# Designing an antibody against a MoaD/ThiS family protein

The target is a MoaD/ThiS family protein from Clostridia.

Target sequence: MQVEVRLYAYLRDTIPEAKKGPLLVDIPEDSTIGDLLAYLQLPDESNLIVMVDGIRQFNSYPLKNGSRIAIFPPIGGG

Starting heavy and light variable domains, each numbered sequentially: VH: EVQLVESGGGLVQPGGSLRLSCAASGFSLSDYSMHWVRQAPGKGLEWVAGIIPGLDDTYYADSVKGRFTISADTSKNTAYLQMNSLRAEDTAVYYCARGINVYVNEFLYWGQGTLVTVSS VL: DIQMTQSPSSLSASVGDRVTITCRASQDISDDEAWYQQKPGKAPKLLISWVVPLGSGVPSRFSGSGSGTDFTLTISSLQPEDFATYYCQQTEDLPLTFGQGTKVEIK

Predicted starting complex, target first:
């Protein structure tokens, strides 16, 4: 399945293409947010803020084809 | 349930001062950006000021810089706009609004607004 | 500062019409753009952005498209409750700026 991912703040620096807007990411069917974060090798998976289609979700949340996923650093200096 | 309630609007003479309050409930101010957006009668929306209370960062539109001060009291879950040296062009309905989070300044929640009239 | 220019400033339409409103940014804002609906005497309501593809309680007849400098709000079949003023907003850079508004009126 394919999802759209947008990284915010310093997370954009971890993936060169993220600077130009949303990434199209191909991942296995039934992948979770946790699986996506591991695939992207993001630096602090336990503390990141993830919104799926406008709603904050947590690492066990199952993704679906065409989901829009916004990923932010922790709030408050983390 | 998220709520924002503005207060403190009224009639004031040019050069006067007024302090607006935005009482928040249903969330902690320290986790979000808070903003003031104004709308002059019959006109469009104008962003005025923003604050990130958890980072103590404040931002202002050029039209109000040096005259207005945004602040927050996280113990009262309330944001403020201190307006000094008021001018006729500051006449507007003032809304407080909450960002999606500190990184995304799209306003999902708004108060109902408080009217400020600056007139002789 | 990033200027947001909406077109048209007003339009008249009938229930059931397809309505399109455009917004142009004075520089590239990527996908950092949002649309609001405002009815007289009420606060604006967030309709659509990239982060919030469809705001809470917003009907699926509303859709947004575009990136970079050119953005479009579409109402596929106008309903009586959709007669309002619509604003675009950029959130790429401070100061945050809105378009001048588009008033949608009953024909």
């Amino acid at each position: 399945m394919q999802v759209e991912v947008r990284l915010y703040a310093y997370l954009r620096d971890t993936i060169p293409e993220a600077k130009k807007g949303p990434l199209l990411v191909d991942i296995p069917e039934d992948s979770t947010i946790g699986d996506l974060l591991a695939y992207l090798q993001l630096p602090d998976e336990s503390n990141l803020i993830v919104m799926v289609d406008g709603i904050r979700q947590f690492n066990s949340y199952p993704l679906k084809n065409g989901s829009r996923i916004a990923i932010f650093p922790p709030i408050g200096g983390g | 349930e998220v709520q924002l309630v503005e207060s403190g609007g009224g009639l004031v003479q040019p050069g006067g001062s007024l302090r607006l309050s935005c009482a928040a409930s249903g969330f902690s101010l320290s986790d979000y950006s808070m903003h003031w957006v104004r709308q002059a009668p019959g006109k469009g929306l104008e962003w005025v000021a923003g604050i990130i209370p958890g980072l103590d960062d404040t931002y202002y539109a050029d039209s109000v810089k040096g005259r207005f001060t945004i602040s927050a009291d996280t113990s009262k879950n309330t944001a403020y706009l201190q307006m000094n040296s008021l001018r006729a062009e500051d006449t507007a309905v003032y809304y407080c609004a909450r960002g999606i989070n500190v990184y995304v300044n799209e306003f999902l929640y708004w108060g109902q607004g408080t009217l400020v009239t600056v007139s002789s | 500062d990033i200027q947001m220019t909406q077109s048209p400033s007003s339009l008249s339409a009938s229930v059931g019409d397809r309505v399109t409103i455009t917004c142009r940014a004075s520089q590239d804002i990527s996908d950092d753009e949002a649309w609001y609906q405002q009815k007289p005497g009420k606060a604006p309501k967030l309709l659509i952005s990239w982060v919030v593809p469809l705001g809470s309680g917003v009907p699926s007849r509303f859709s947004g498209s575009g990136s970079g400098t050119d953005f479009t709000l579409t109402i596929s079949s106008l309903q009586p409750e959709d007669f309002a003023t619509y604003y675009c907003q950029q959130t790429e850079d401070l100061p945050l700026t809105f378009g001048q508004g588009t008033k949608v009126e009953i024909k």

All structures and binding changes here are computed predictions, not measurements.

## The heavy CDR3 loop and its light-chain neighbours

Problem: Does heavy Asn101 to Thr show enhanced affinity over the starting design?

Solution: No, predicted affinity is greatly diminished. Asn101, in CDR3, rests against target Phe72, and with Thr the antibody cannot be placed reliably. Threonine's branch near the backbone may disturb the loop. The starting design remains the incumbent, the best so far and the base for the next mutant.

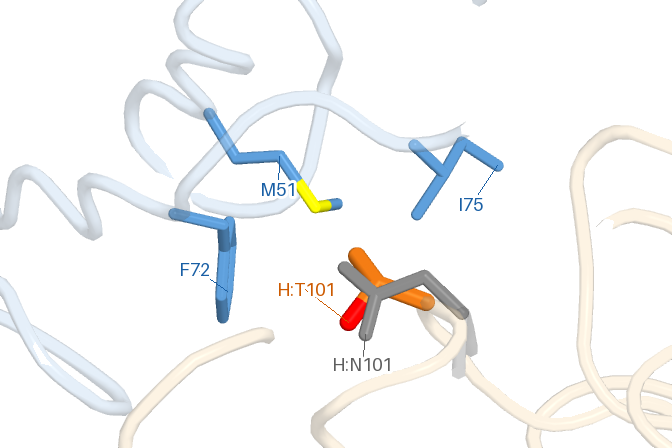
Heavy Asn101 to Thr near target Met51, Phe72 and Ile75, with the old side chain gray, the new orange and the target blue. Here and below, any dashes link polar atoms that lie close in one sampled model; the discussion ignores those that don't recur across predictions.

Problem: For tighter binding, is it worth making heavy Ile100 to Met, Asn101 to Leu and Tyr103 to Trp, with light Trp50 to Phe?

Solution: No, it is predicted to bind far worse. Heavy Ile100 meets target Met51, Asn101 and Tyr103 share target Phe72, and light Trp50 spans target Glu4, Arg6, Pro22, Arg68 and Ile69. The mutant has no dependable pose, and no single mutation can be blamed.

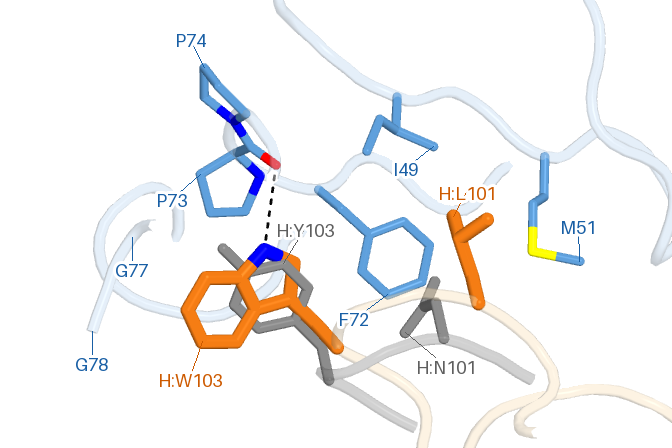
Heavy Tyr103 to Trp and Asn101 to Leu near target Met51, Phe72, Pro73 and Pro74.

Problem: Will heavy Tyr103 to Val and Val104 to Ile, with light Asp32 to Arg and Ser49 to Lys, engage the target more strongly?

Solution: No, far less strongly in the prediction, and the binding position becomes uncertain. Heavy Tyr103 and Val104 normally flank target Phe72. Light Asp32 forms a salt bridge with target Arg6, and framework Ser49 grazes target Arg68, so both new positive charges could be repelled.

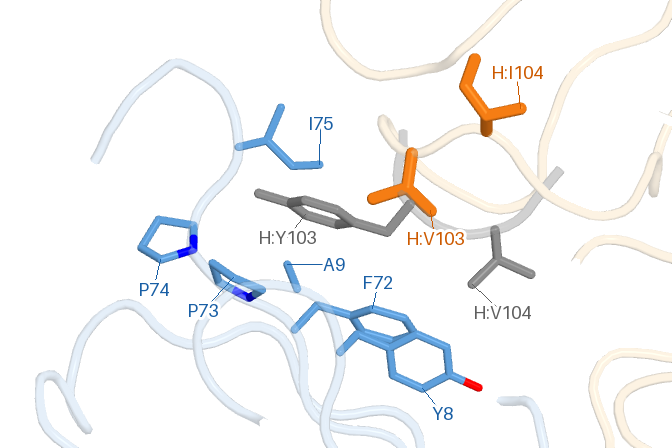
Heavy Tyr103 to Val and Val104 to Ile, overlaid on the earlier pose near target Tyr8, Ala9 and Phe72.

Problem: What is the verdict on heavy Tyr103 to Leu with light Asp32 to Arg, Ser49 to Arg and Pro53 to Gly?

Solution: Very unfavourable; predicted binding plunges, and no clear pose emerges. Again an aromatic ring goes and positive charges approach target arginines. Glycine may also loosen light CDR2, where Pro53 leans on target Asp53.

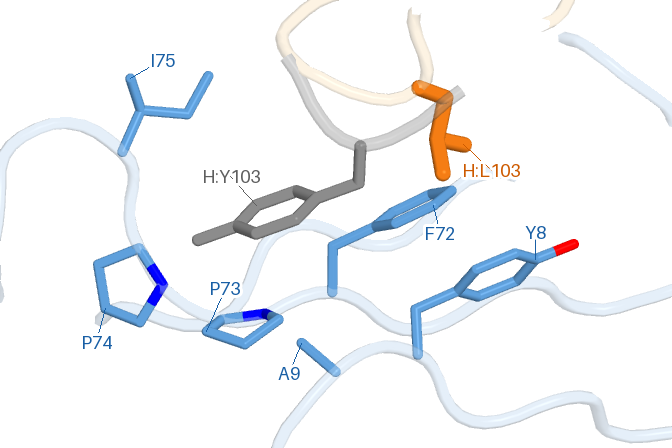
Heavy Tyr103 to Leu, overlaid on the earlier pose near target Ala9, Phe72 and Pro73.

## Heavy CDR2 and the surrounding loops

Problem: Is it true that heavy Asp56 to Gly and Asp57 to Gly, with light Ser30 to Thr and Asp31 to Gly, leave binding unaffected?

Solution: Yes, predicted binding is essentially unaffected, and the incumbent stays. Neither heavy position holds the target before or after. In light CDR1, Thr30 gains a hydrogen bond to target Arg12 and contact with Lys19, while Gly31 gives up target Pro22. These changes may cancel.

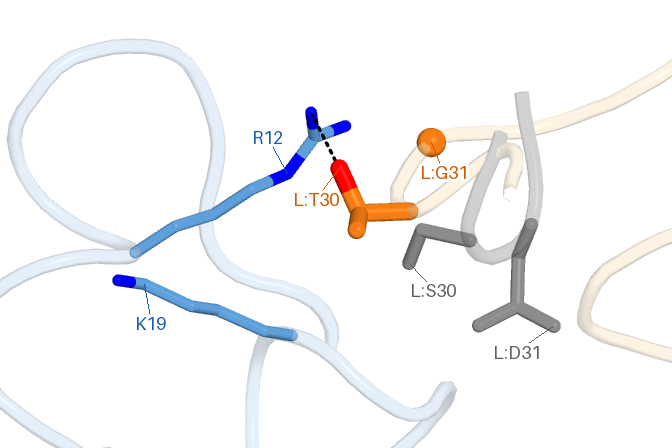
Light Ser30 to Thr and Asp31 to Gly near target Arg12 and Lys19, with the old binder overlaid on the new pose.

Problem: How does heavy Leu55 to Tyr change affinity?

Solution: It raises predicted affinity, making this mutant the incumbent. Leu55, in CDR2, has no lasting contact, whereas the longer tyrosine brushes target Pro74, Ile75 and Gly76. Extra reach toward the target's tail may help, though such light contact is a thin explanation.

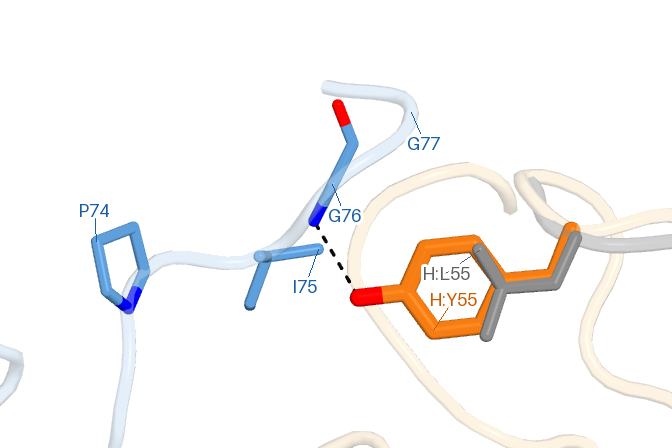
Heavy Leu55 to Tyr near target Pro74, Ile75 and Gly76.

Problem: Does heavy Tyr103 to Leu alone enhance affinity over the incumbent?

Solution: No, predicted affinity is sharply diminished. Tyr103 lies against target Ala9, Phe72 and Pro73 and hydrogen-bonds to the Pro74 backbone. With leucine, no reliable pose remains. It is hydrophobic but lacks the flat ring and hydroxyl, suggesting that this site needs more than a greasy side chain.

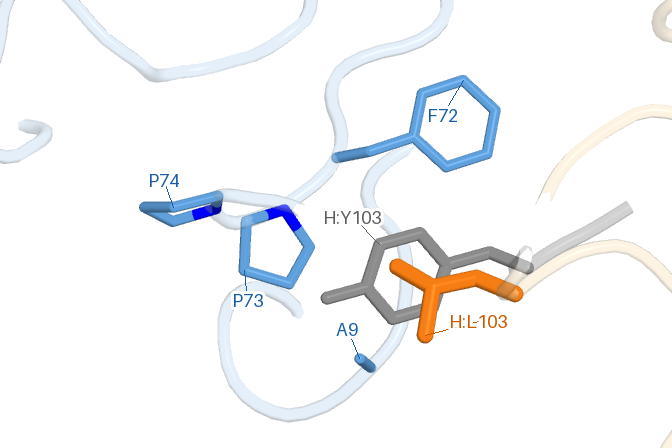
Heavy Tyr103 to Leu near target Ala9, Phe72, Pro73 and Pro74.

## The CDR1 loops and light CDR2

Problem: Is heavy Ser30 to Leu and Asp31 to Ile, with light Asp32 to Gly, worth synthesizing for tighter binding?

Solution: No, it is expected to bind worse. Heavy position 30 stays out of contact, and Ile31 firms up a faint contact with target Ile75. But light Gly32 loses the salt bridge to target Arg6. Light Glu92 forms one instead, apparently without making up the difference.

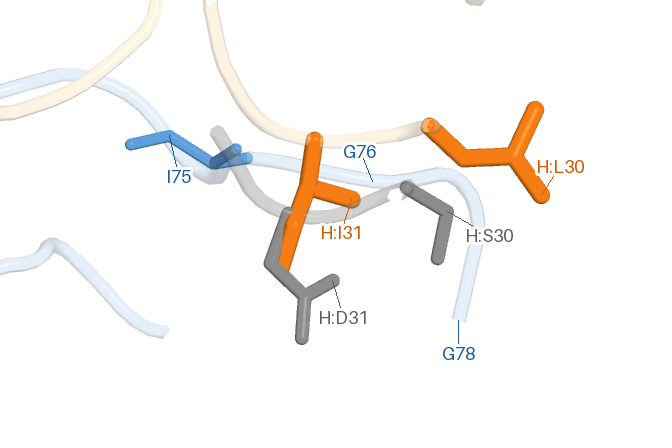
Heavy Asp31 to Ile and Ser30 to Leu near target Ile75 and Gly76.

Problem: Will heavy Ile100 to Trp, with light Asp31 to Trp and Asp32 to Ile, grip the target more strongly?

Solution: No, the predicted grip is much weaker. Light Trp31 spreads over target Arg6, Arg12, Gly21 and Pro22, but Ile32 trades the Arg6 salt bridge for contact with target Tyr8. Heavy Trp100 keeps target Met51, while light Val51 loses it and heavy Asn101 leaves target Phe72. The added bulk may displace established contacts.

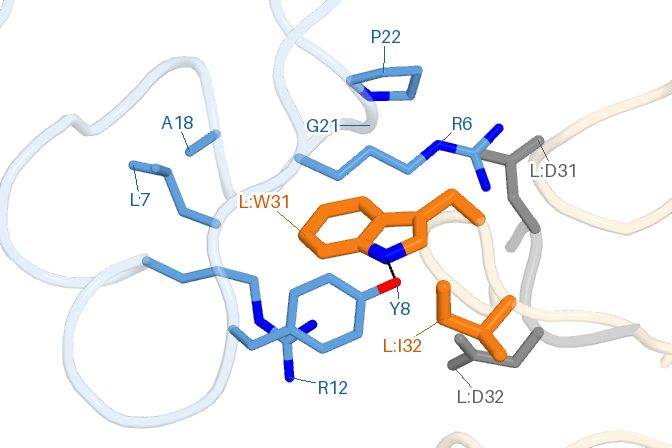
Light Asp31 to Trp and Asp32 to Ile near target Arg6, Tyr8, Arg12 and Pro22.

Problem: What verdict do light Ser49 to Tyr, Val52 to Asn and Pro53 to Met earn?

Solution: Strongly unfavourable; computed binding falls steeply, with no trustworthy pose. Ser49 and Val52 only skim target Arg68 and Gly54 respectively, while Pro53 sits against target Asp53 and Arg68. Losing proline's rigidity or crowding this edge could deform CDR2.

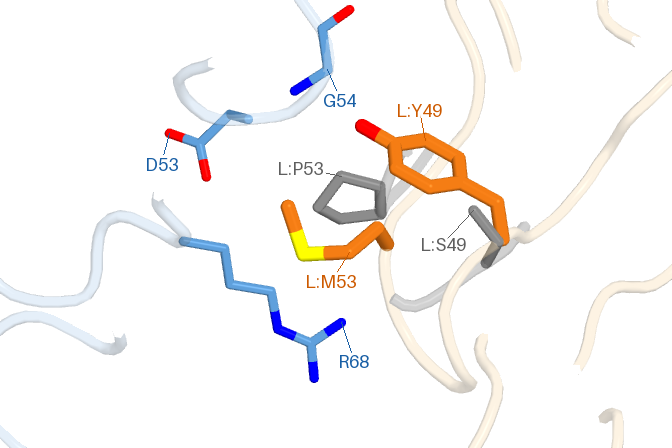
Light Pro53 to Met and Ser49 to Tyr, overlaid on the earlier pose near target Asp53, Gly54 and Arg68.

Problem: Is it true that heavy Gly54 to Val, with light Ser30 to Asp and Val52 to Ile, leaves binding unaffected?

Solution: No, predicted binding rises, and this becomes the incumbent. Light Asp30 settles against target Lys20, in a positive patch that should suit an acid. Light Ile52 turns a glancing contact with target Gly54 into a snug one, and heavy Val54 brushes target Ile75 and Gly76. Any of them could contribute.

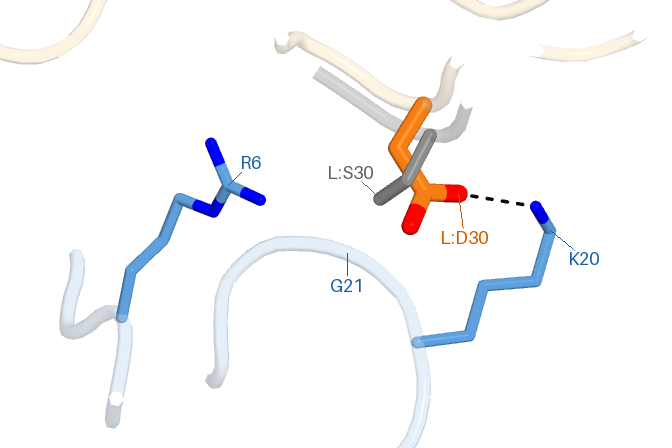
Light Ser30 to Asp near target Arg6, Lys20 and Gly21.

Problem: How does heavy Asn101 to Ser, with light Asp28 to Thr and Asp31 to Thr, change affinity?

Solution: It greatly lowers predicted affinity and leaves the pose unresolved. In the incumbent, light Asp28 forms a salt bridge with target Lys20, which threonine cannot do, and Asp31 touches target Pro22. Heavy Asn101 has already proved sensitive alone, so it is also a suspect.

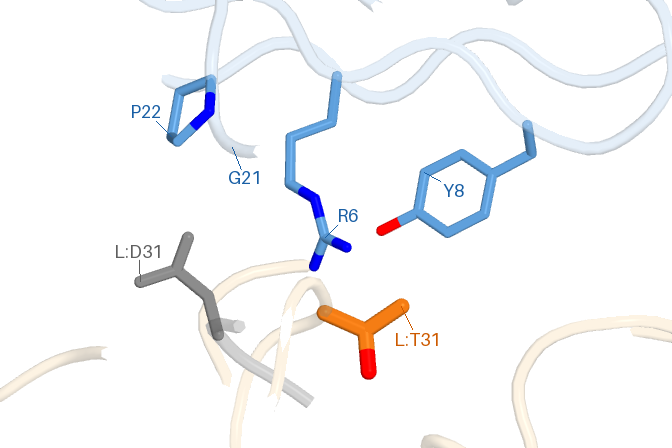
Light Asp31 to Thr, overlaid on the earlier pose near target Arg6, Gly21 and Pro22.

Problem: Do light Asp28 to Thr, Trp50 to Gln and Val51 to Ile enhance affinity?

Solution: No, modelled affinity is severely diminished. Thr28 lets go of target Lys20, and Gln50 replaces tryptophan's broad contact with a backbone hydrogen bond to target Arg6. Ile51 moves from target Met51 and Gly54 to Tyr8. Light Asp32 also loses its salt bridge, suggesting that the light chain has slipped.

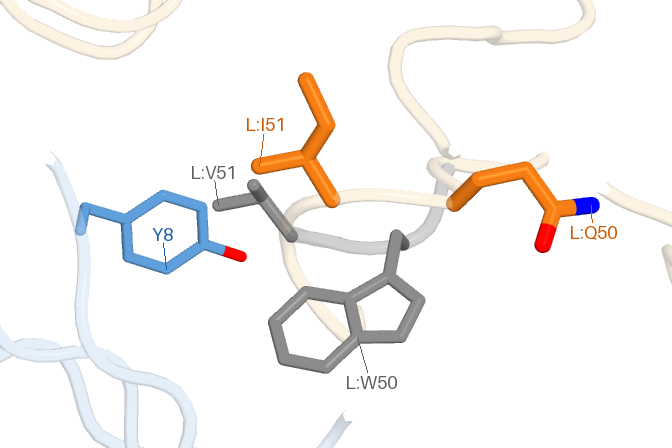
Light Trp50 to Gln and Val51 to Ile near target Tyr8, with the old binder overlaid on the new pose.

## Where both chains meet the target's strands and tail

Problem: For tighter binding, should we make heavy Tyr55 to Met and Val102 to Ala, with light Asp31 to Asn and Val51 to Leu?

Solution: No, the prediction is weaker binding. Heavy Met55 loses the hydrogen bond that Tyr55 now makes to the target Gly76 backbone, though Ala102 retains target Ile75. Light Asn31 only grazes target Pro22. Leu51, like Ile51 before it, abandons target Met51 and the Gly54 backbone bond for Tyr8, hinting that valine's size fits better.

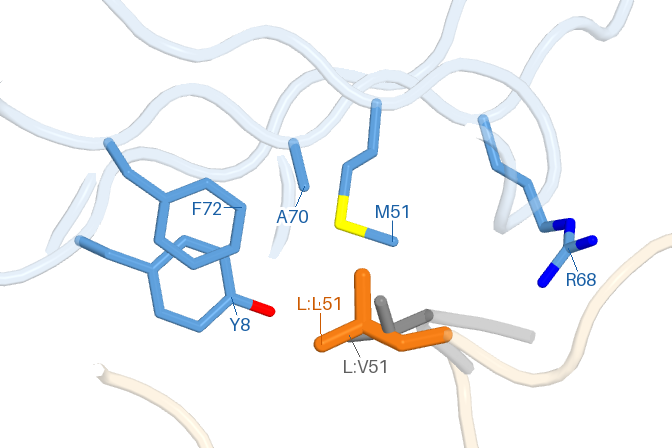
Light Val51 to Leu near target Tyr8, Met51 and Phe72.

Problem: Will light Asp32 to Leu, Trp50 to Phe and Ile52 to Ala engage the target more strongly?

Solution: No, predicted engagement is far weaker, and the antibody finds no convincing position. Leucine cannot form the salt bridge to target Arg6, phenylalanine offers less surface than tryptophan, and alanine has less reach toward target Gly54. Their separate effects are unknown.

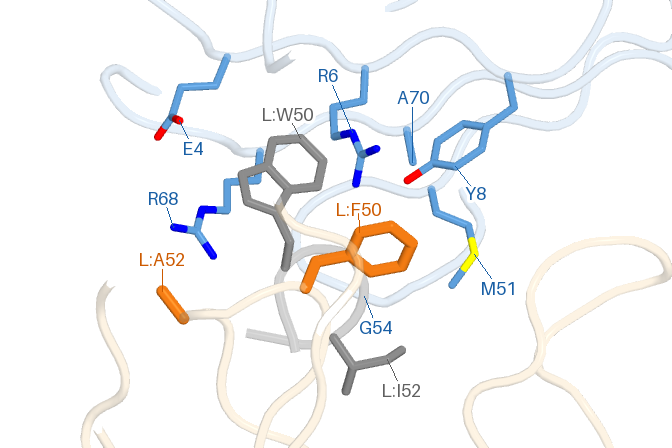
Light Trp50 to Phe and Ile52 to Ala, overlaid on the earlier pose near target Arg6, Gly54 and Arg68.

Problem: What is the verdict on heavy Ser30 to Ile, Tyr55 to Trp and Ile100 to Val, with light Asp31 to Leu?

Solution: Favourable; predicted binding goes up, giving a new incumbent. Light Leu31 covers target Arg6 and Gly21 as well as Pro22, a plausible hydrophobic gain, though it is not tested alone. Heavy Val100 keeps target Met51. Heavy Ile30 and Trp55 make no stable contact, so the result comes despite losing the bond to target Gly76.

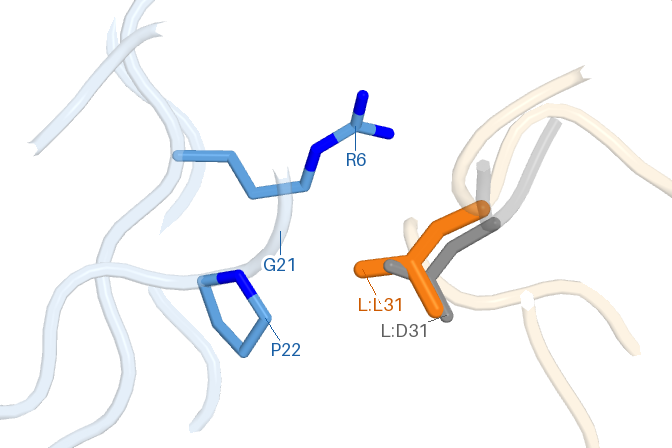
Light Asp31 to Leu near target Arg6, Gly21 and Pro22.

Problem: Is it true that heavy Tyr103 to Leu leaves this incumbent's binding unaffected?

Solution: No, predicted binding drops dramatically and the pose is again uncertain. The gains elsewhere apparently cannot replace tyrosine's fit against target Ala9, Phe72 and Pro73 or its bond to Pro74.

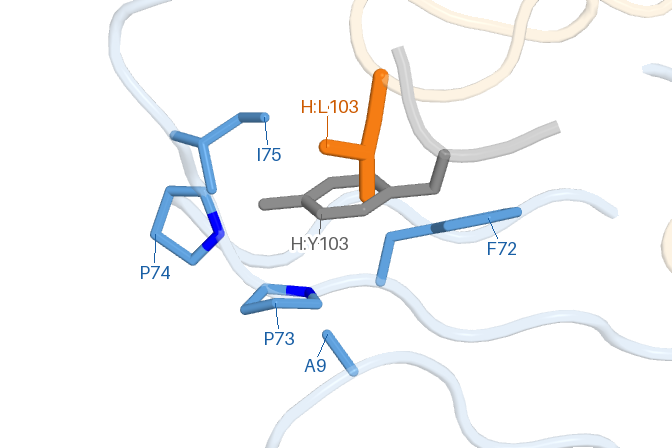
Heavy Tyr103 to Leu near target Ala9, Phe72, Pro74 and Ile75.

Problem: How does light Asp32 to Thr change affinity?

Solution: It lowers predicted affinity substantially. Neutral threonine loses the salt bridge and hardly reaches target Arg6. Light Asp30 also leaves target Arg6, Lys20 and Gly21 for Arg12 and Lys19, suggesting that Asp32 positions the whole loop.

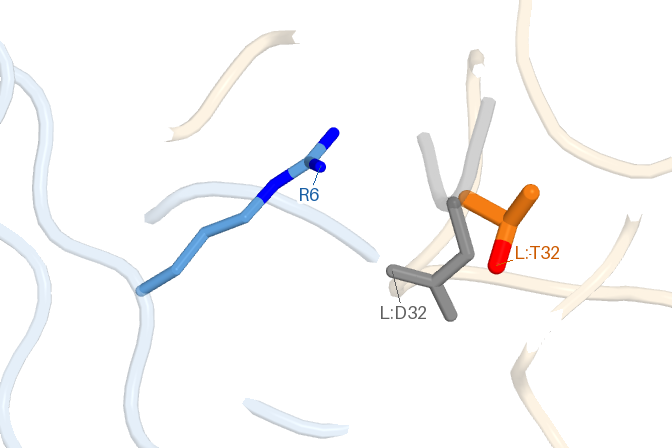
Light Asp32 to Thr near target Arg6.

## The whole interface

The best design carries heavy Ser30 to Ile, Gly54 to Val, Leu55 to Trp (by way of Tyr) and Ile100 to Val, plus light Ser30 to Asp, Asp31 to Leu and Val52 to Ile. It is predicted to bind far better than the start, with a confidently modelled interface.

Final sequences: VH: EVQLVESGGGLVQPGGSLRLSCAASGFSLIDYSMHWVRQAPGKGLEWVAGIIPVWDDTYYADSVKGRFTISADTSKNTAYLQMNSLRAEDTAVYYCARGVNVYVNEFLYWGQGTLVTVSS VL: DIQMTQSPSSLSASVGDRVTITCRASQDIDLDEAWYQQKPGKAPKLLISWVIPLGSGVPSRFSGSGSGTDFTLTISSLQPEDFATYYCQQTEDLPLTFGQGTKVEIK

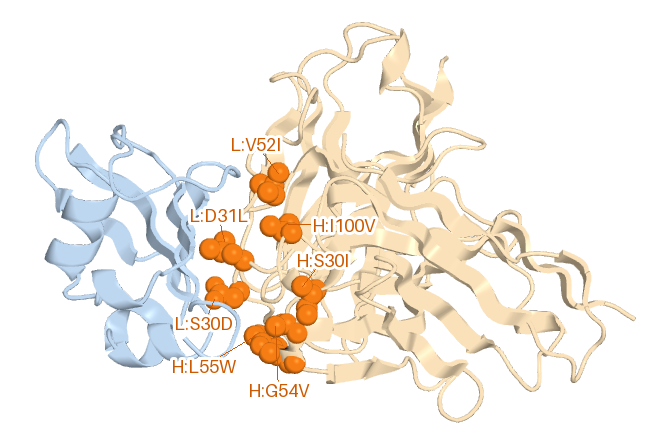
The final complex, with the target pale blue, the binder pale orange and side chains that differ from the start as orange spheres.

Around target Phe72, the predictions favour keeping heavy Asn101 and Tyr103, each highly sensitive to a lone mutation. Compact hydrophobic residues complete this patch: heavy Val100 on target Met51, Val104 on Tyr8 and Phe72, and Val54 and Val102 on Ile75.

Around target Arg6 and Lys20, they favour acids, most clearly light Asp32, supported by Asp28 and Asp30, with hydrophobic Leu31 over target Pro22. In light CDR2 they favour the broad ring of Trp50, a small Val51 bonded to the target Gly54 backbone, and Ile52 and Pro53 alongside, though this evidence comes from combined mutations.

They argue against removing the heavy Tyr103 ring or the light Asp32 charge and, less directly, against shrinking light Trp50, enlarging light Val51 or placing positive charges near target Arg6 and Arg68. The predicted gains come from refining the edges while preserving these central contacts.